The target is a DUF192 domain-containing protein.

Target sequence: MAATDLKLVHVDSGKVLAATLESPRTFIGAGIGLMFRRSLPTGHGMLIDHCNGIHMLFMNFPIDAVFLDRLDRVKKVYRRLPPWYGAVWLVWGAAKVVELPAGSTEGIDLKPGEQLEFASAR

Starting minibinder sequence: SPEEAFIKFLEKAEKKGDKKLAKPLKLFFKILMFRADFEEEDAKKAKKIIKETDDVSEIAKEMKEIIKKLLKKELAQ

Predicted complex (target, then binder):
């Protein structure tokens, strides 16, 4: 698992969805994701590339999941996915997902088609 | 790292043998087989274990060994 130097911004509002992104280095790491962690700090997120579905097995906390297409436009937002039973099978057209602390997307209108940006945090 | 965290979890599961873990571990084993490129022998082993045993110690031991193999392969690329 490697921290990136990227943040995630909602272009139209300028609001920051995640100030610090982590990304798995391996396919296995991507499958594990946030499993076994006690929490995900506010302002943090996990970017999982090549992903159109998620599981919540062995999770200890709920998350918000933002699925994006190849152009980083919103495909679907799942809010407060619960541990264990919050699985998402398939989001058609999604190329990646960003997993955020539950509540991170509250107050931001993330309709399908909304543009996000992975910007330098440095 | 998440890989290290999972291996440590599997070591504990192997030692304790908590029966509650059999179903979740089998389901995650299936997810790994779908996502990762298992060698044919390892895939056959995994399928047999998923189908034939609820022994958590055995499941965790075999999953740990396969994960270590896959990590070596991915990190060598």
């Amino acid at each position: 698992m490697a921290a990136t130097d990227l943040k995630l911004v909602h272009v139209d509002s300028g609001k920051v969805l995640a100030a610090t992104l982590e990304s798995p280095r391996t396919f296995i790491g991507a499958g594990i994701g946030l499993m076994f962690r006690r929490s995900l700090p506010t302002g943090h997120g996990m970017l999982i590339d090549h992903c159109n579905g998620i599981h919540m097995l062995f999770m200890n906390f709920p998350i918000d999941a933002v699925f994006l297409d190849r152009l980083d436009r919103v495909k679907k937002v799942y809010r407060r996915l619960p541990p264990w039973y919050g699985a998402v099978w398939l989001v058609w057209g999604a190329a990646k997902v960003v997993e955020l602390p539950a509540g991170s997307t509250e107050g931001i209108d993330l309709k399908p088609g909304e543009q996000l940006e992975f910007a330098s945090a440095r | 790292s998440p890989e290290e965290a999972f291996i440590k979890f599997l070591e504990k599961a192997e030692k304790k043998g908590d029966k509650k873990l059999a179903k979740p571990l089998k389901l995650f084993f299936k997810i790994l087989m779908f996502r990762a490129d298992f060698e044919e022998e390892d895939a056959k082993k995994a399928k047999k274990i998923i189908k034939e045993t609820d022994d958590v110690s055995e499941i965790a031991k075999e999953m740990k060994e396969i994960i270590k193999k896959l990590l070596k392969k991915e990190l060598a690329q």

None of these binders has been made or tested, so all structures and effects on binding are computed predictions.

## Variant 1

What do E3Q and F6V do in the binder's first helix?

Prediction: The pair is predicted to be harmful. Originally E3 hydrogen-bonds to target T26, and F6 rests against target I32, M35 and F36. The variant has no reliable placement on the target. Valine may be too short for that hydrophobic patch, though E3Q could also contribute.

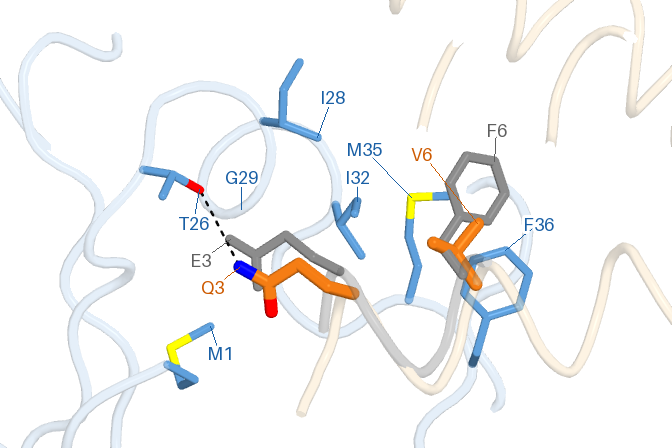
E3Q and F6V near target T26, I32, M35 and F36, with old side chains gray, new ones orange and target residues blue. Only one of the repeated predictions is pictured each time, with dashes for its possible hydrogen bonds; the text counts only contacts that most of the models share.

## Variant 2

What if E3Q comes with L25Q and F28L in helix 2 and E74Q in helix 4?

Prediction: Predicted affinity falls. In the starting design, L25 touches target F58, F28 lies against target G31, I32, M35, H55 and L57, and E3 and E74 both supply hydrogen bonds. The new binding mode is uncertain. Reduced hydrophobic coverage is a plausible cause, but no single edit can be blamed.

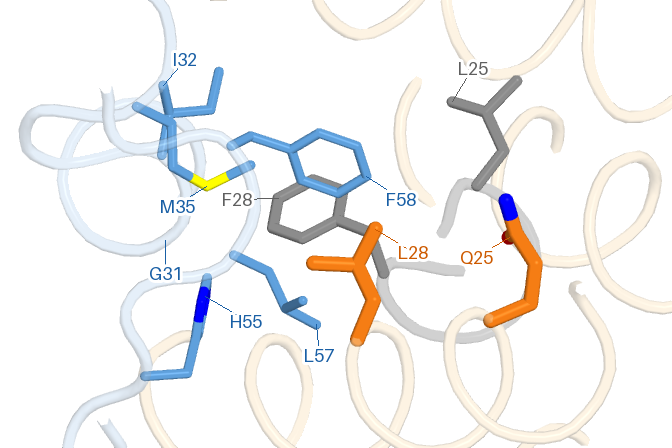
F28L and L25Q near target G31, I32, M35, H55, L57 and F58.

## Variant 3

How does the binder fare with L21S and L32Q in helix 2 plus I67G and L70F in helix 4?

Prediction: These edits are predicted to be harmful, and the variant cannot be positioned with confidence. Before them, binder L32, I67 and L70 surround target I28, while L21 only grazes target F58. Polar glutamine and a glycine with no side chain probably make a poorer pocket for I28.

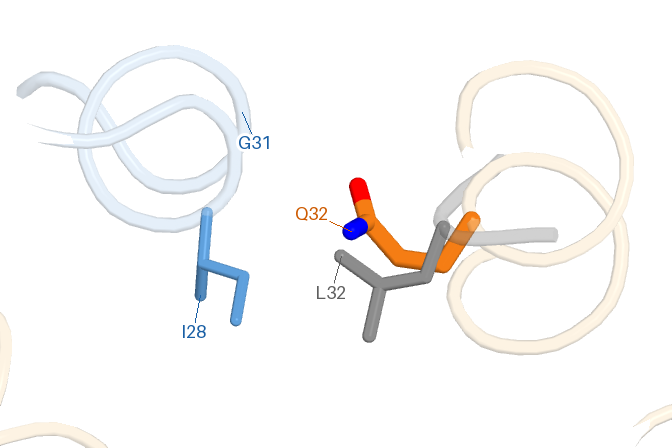
L32Q near target I28 and G31, with the variant laid onto the earlier design's pose.

## Variant 4

What comes of pairing F28M with E74L?

Prediction: Predicted affinity drops, and the modelled arrangement is unreliable. Methionine replaces the flat ring that spans the target's G31 to H55 surface. Leucine cannot reproduce the hydrogen bond from binder E74 to the backbone of target F27. Either loss could matter, and the starting design remains the best so far.

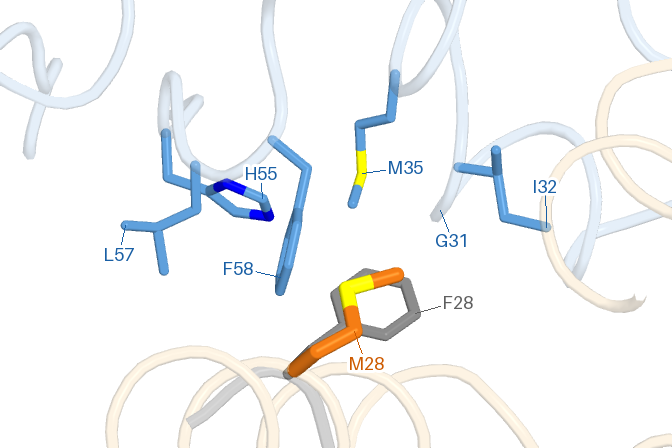
F28M near target G31, I32, M35, H55, L57 and F58.

## Variant 5

What happens when helix 2 takes I31W and M33F?

Prediction: Predicted affinity rises, and both edits are kept. Binder I31 touches only target H55, whereas tryptophan's broad double ring also reaches target G53, I54 and W89. Position 33 has no consistent target contact before or after, so W31 is the likelier source of the gain. Binder E3 also picks up target I28.

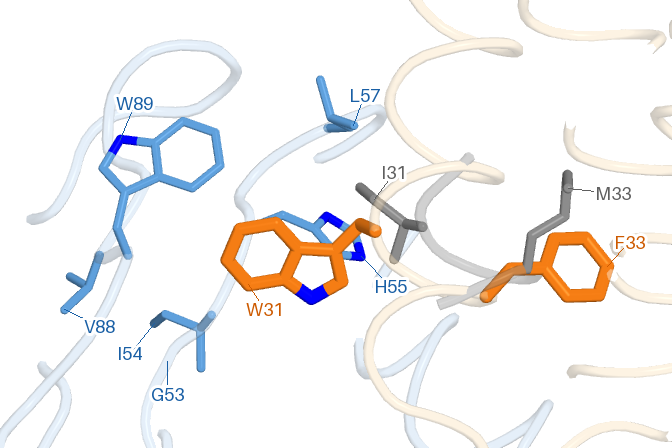
I31W and M33F, shown with target G53, I54, H55, L57, V88 and W89.

## Variant 6

What does W31I do on its own, with F33 still in place?

Prediction: The reversal is predicted to be harmful relative to the best design so far. Isoleucine keeps target H55 but gives up G53, I54 and W89. This isolates the benefit of tryptophan, which probably comes from covering more of these target loops. W31 stays.

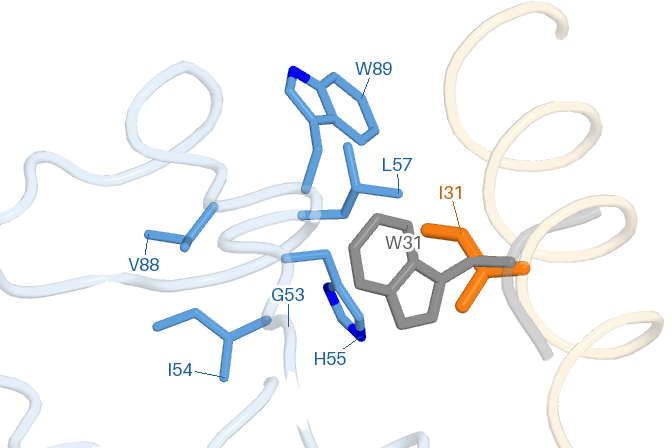
W31I near target G53, I54, H55, L57, V88 and W89.

## Variant 7

How does A36G, in the loop after helix 2, affect the design?

Prediction: It is predicted to be helpful and is carried forward. Alanine and glycine both only brush target F27, so direct contact does not explain the gain. Elsewhere, binder E3 gains target G29 and F34 gains target W89, while L32 loses target I28. Glycine's backbone freedom may let neighboring residues settle differently.

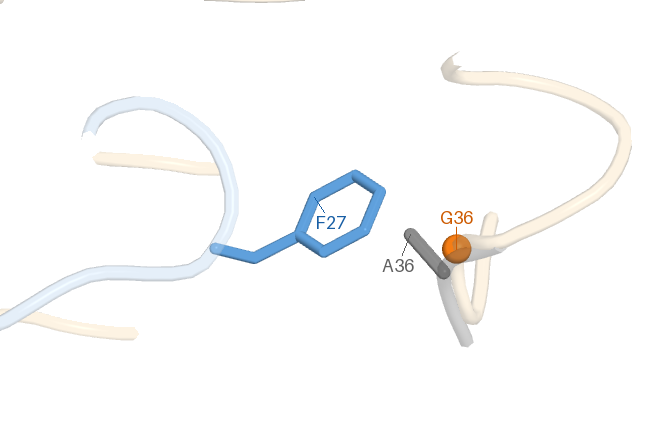
A36G beside target F27.

## Variant 8

What is the effect of E3T together with F34L, in helix 2?

Prediction: Predicted affinity falls below that of the best design so far. Threonine still touches target I28 but loses glutamate's hydrogen bond to T26 and its contact with G29. Binder L70 and L71 also lose contacts along target T26 to I28. Leucine at 34 retains target W89, so suspicion falls mainly on E3T.

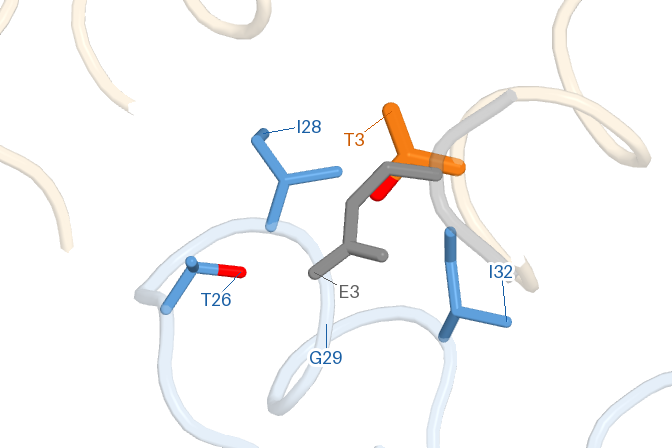
E3T near target T26, I28, G29 and I32.

## Variant 9

What if F34L instead accompanies K12R in helix 1 and M63F and L70M in helix 4?

Prediction: The set is predicted to be helpful, and all four edits join the best design so far. Positions 12 and 63 make no lasting target contact either way. L34 now loses target W89, and M70 keeps target I28 but loses F27. Binder F38 gains target I28, and E74 gains a hydrogen bond to that residue's backbone. Subtle repacking may be responsible, but no edit can be singled out.

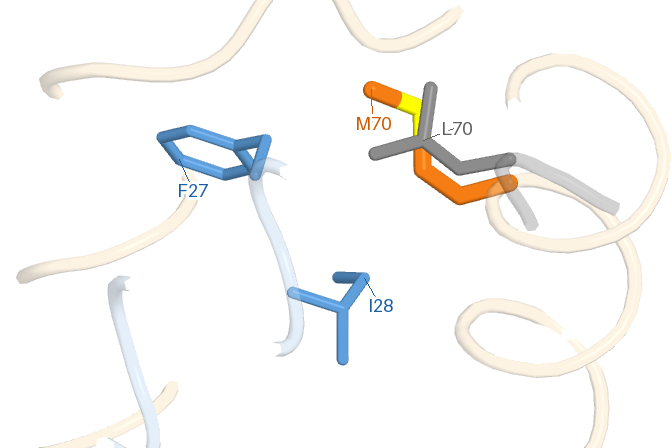
L70M beside target F27 and I28.

## Variant 10

Where do W31V and I67M take the design?

Prediction: Predicted affinity falls sharply. Valine has no steady hold on the target, where W31 covers G53, I54 and H55. Binder R35 also loses its hydrogen bond to the backbone of target W89. M67 touches target I28 just as isoleucine does. Given variant 6, the smaller side chain at 31 is the likelier cause.

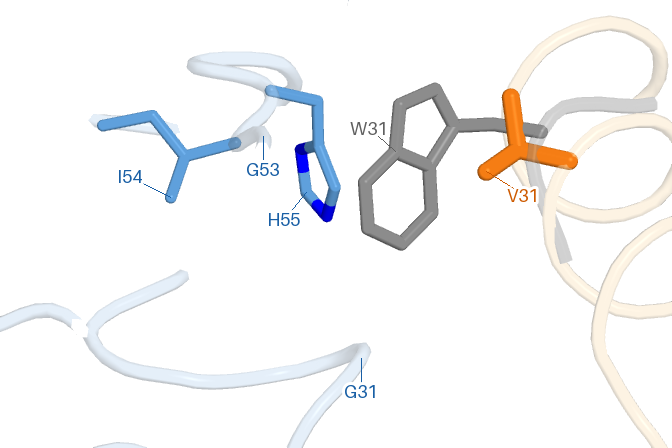
W31V near target G31, G53, I54 and H55.

## Variant 11

How about F29L in helix 2 with I67V?

Prediction: Predicted affinity rises, making this the best design so far. Position 29 has no stable target contact in either form, and the smaller V67 still meets target I28. Binder E3, F28 and M70 gain target I28, I32 and F27, respectively, while F6 loses target M35 and both R35 and F38 lose target F27. These mixed shifts do not clearly explain the gain or separate the edits.

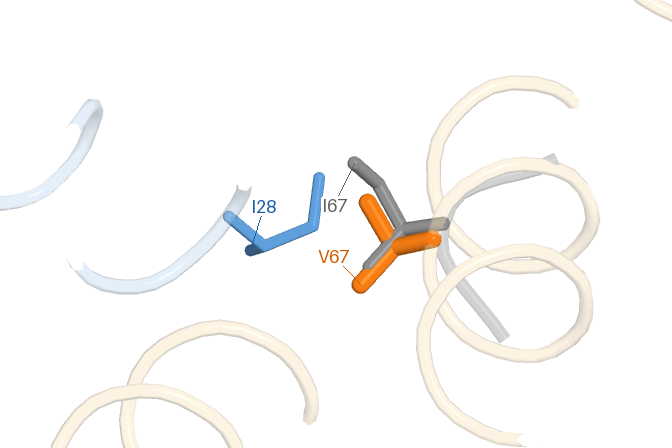
I67V beside target I28.

## Variant 12

What follows from L25K and L27E in helix 2?

Prediction: The pair is predicted to be very harmful, leaving no trustworthy model of the complex. Binder L25 and L27 normally lie against target F58 and L57. Charged side chains are costly to pull out of water, so they probably suit this oily surface poorly.

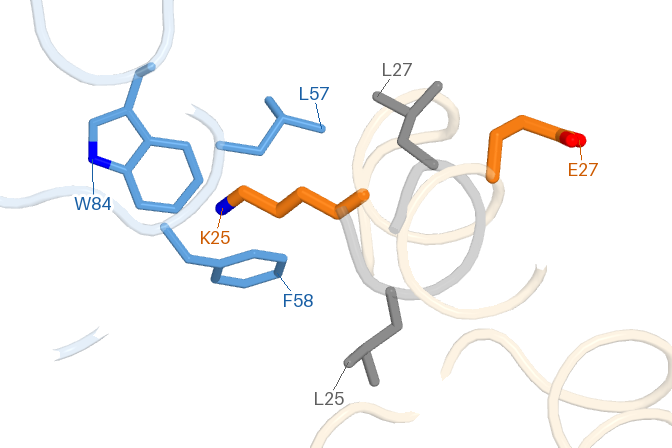
L25K and L27E near target L57, F58 and W84.

## Variant 13

What does E74Y do near the binder's C-terminus?

Prediction: Predicted affinity drops steeply. Glutamate touches target T26 and F27 and hydrogen-bonds to the F27 backbone. Tyrosine lies against target R25 and T26 instead, without that bond, and binder L71 loses target T26 and I28. The bulky ring seems to disturb both a polar anchor and the packing beside it.

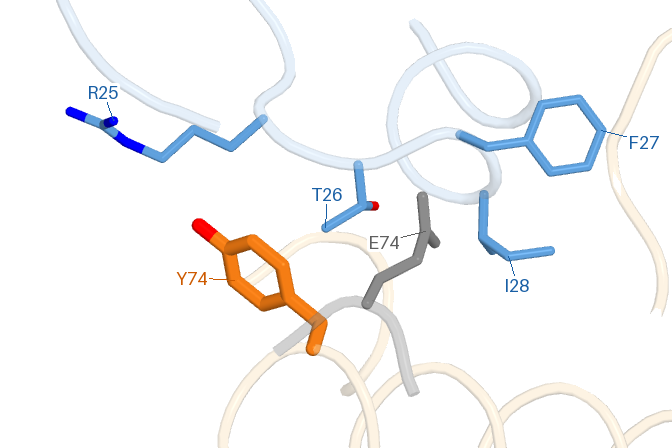
E74Y near target R25, T26, F27 and I28.

## Variant 14

How does F6V fare when combined with G36L?

Prediction: A large fall in affinity is predicted, and the binder's placement becomes uncertain. F6V removes the ring that meets target I32 and F36, while G36L puts bulk into a binder loop that only skims target F27. Both variants containing F6V fare poorly, though neither tests it alone.

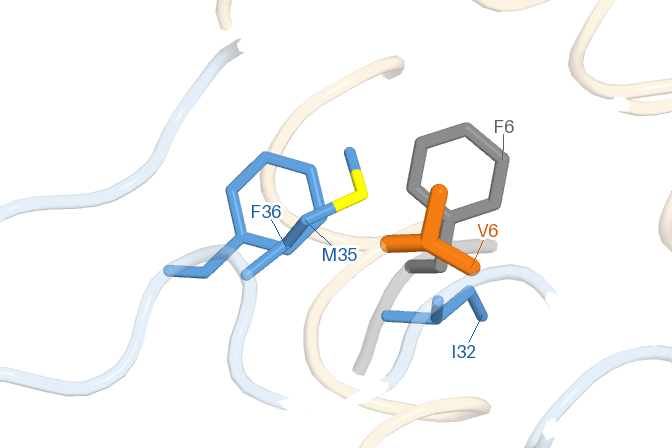
F6V near target I32, M35 and F36.

## Variant 15

What does adding a hydroxyl through F28Y do?

Prediction: This edit is predicted to be strongly harmful. Tyrosine keeps phenylalanine's contacts with target G31, M35 and H55, and trades packing against I32 for hydrogen bonds to the backbone of G31 and I32. Those bonds may not repay the cost of burying a polar group in a snug site.

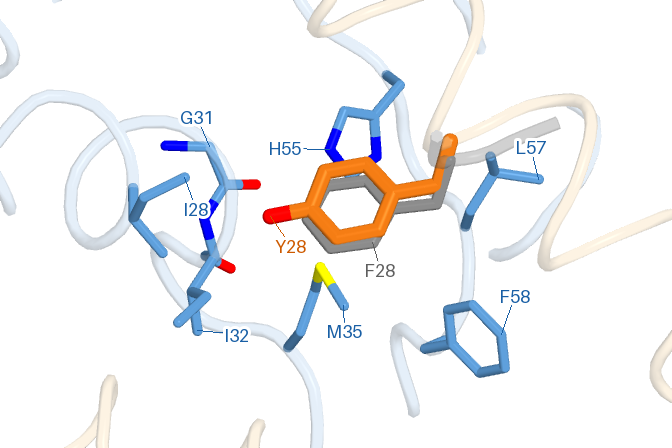
F28Y near target I28, G31, I32, M35, H55, L57 and F58.

## Variant 16

And what does the same substitution do in helix 1, as F6Y?

Prediction: Predicted affinity falls. Tyrosine keeps target I32 and F36 and adds M35, so lost contact is not the explanation. Its hydroxyl finds no hydrogen-bond partner on the target and may be unwelcome on this hydrophobic patch.

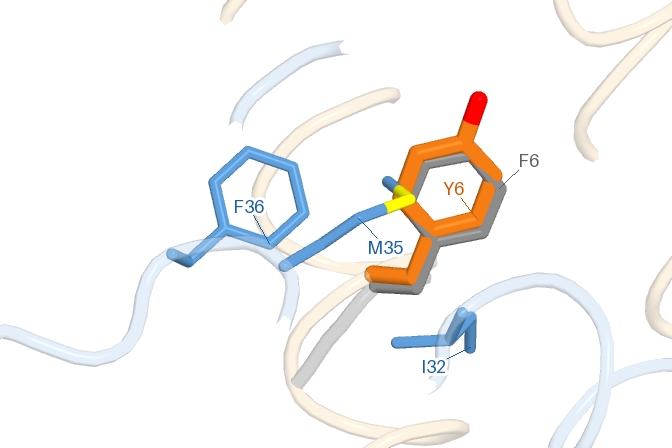
F6Y near target I32, M35 and F36.

## Variant 17

What does E3T do by itself?

Prediction: The edit is predicted to be harmful. As in variant 8, threonine retains target I28 but loses G29 and the hydrogen bond to T26, and binder L71 loses target T26 and I28. A new bond from binder E74 to target T26 apparently does not compensate. Glutamate's reach and charge probably suit this site better.

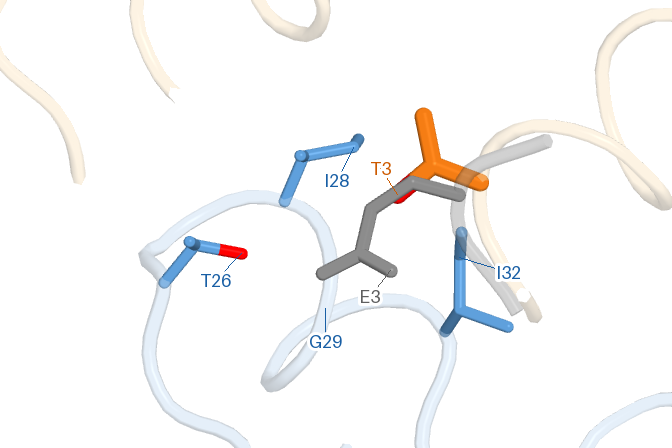
E3T near target T26, I28, G29 and I32.

## What the predictions favor

The best design overall is variant 11, which carries K12R, F29L, I31W, M33F, F34L, A36G, M63F, I67V and L70M. Its predicted affinity is far above that of the start, and its interface is modelled with confidence.

Final sequence: SPEEAFIKFLERAEKKGDKKLAKPLKLFLKWLFLRGDFEEEDAKKAKKIIKETDDVSEIAKEFKEIVKKMLKKELAQ

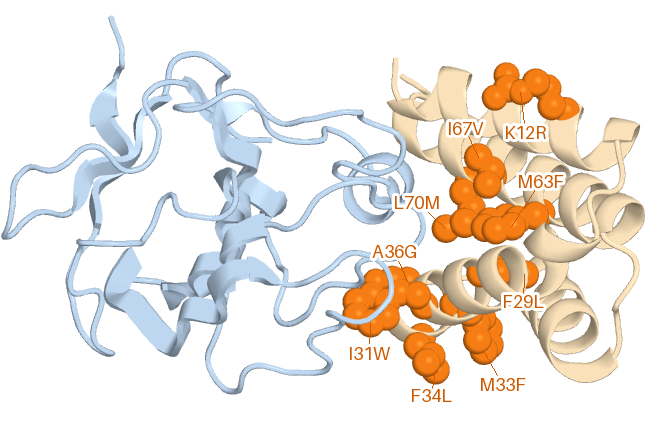
The whole final complex, with the target pale blue, the binder pale orange and side chains that differ from the start as orange spheres.

The predictions favor an aromatic center on the binder: F6 against target I32 and F36, F28 against target G31, I32, M35 and H55, and W31 across target G53, I54, H55 and W89. Phenylalanine is preferred to tyrosine at 6 and 28, and tryptophan to smaller side chains at 31.

Around this center they favor nonpolar residues, although the evidence comes from combined edits. Binder L25 and L27 cover target F58 and L57, while L32, V67, M70 and L71 gather around target T26 to I28. Glycine is preferred to alanine in the binder's loop at 36.

At the edges they favor glutamates at binder positions 3 and 74, hydrogen-bonded to target T26 and the F27 backbone. Binder R35, never varied, adds bonds to target N52 and the W89 backbone.

The models argue against shrinking the central aromatics, adding hydroxyls to F6 or F28, placing charges on the target's L57 and F58 patch, shortening E3 or replacing E74 with a bulky ring.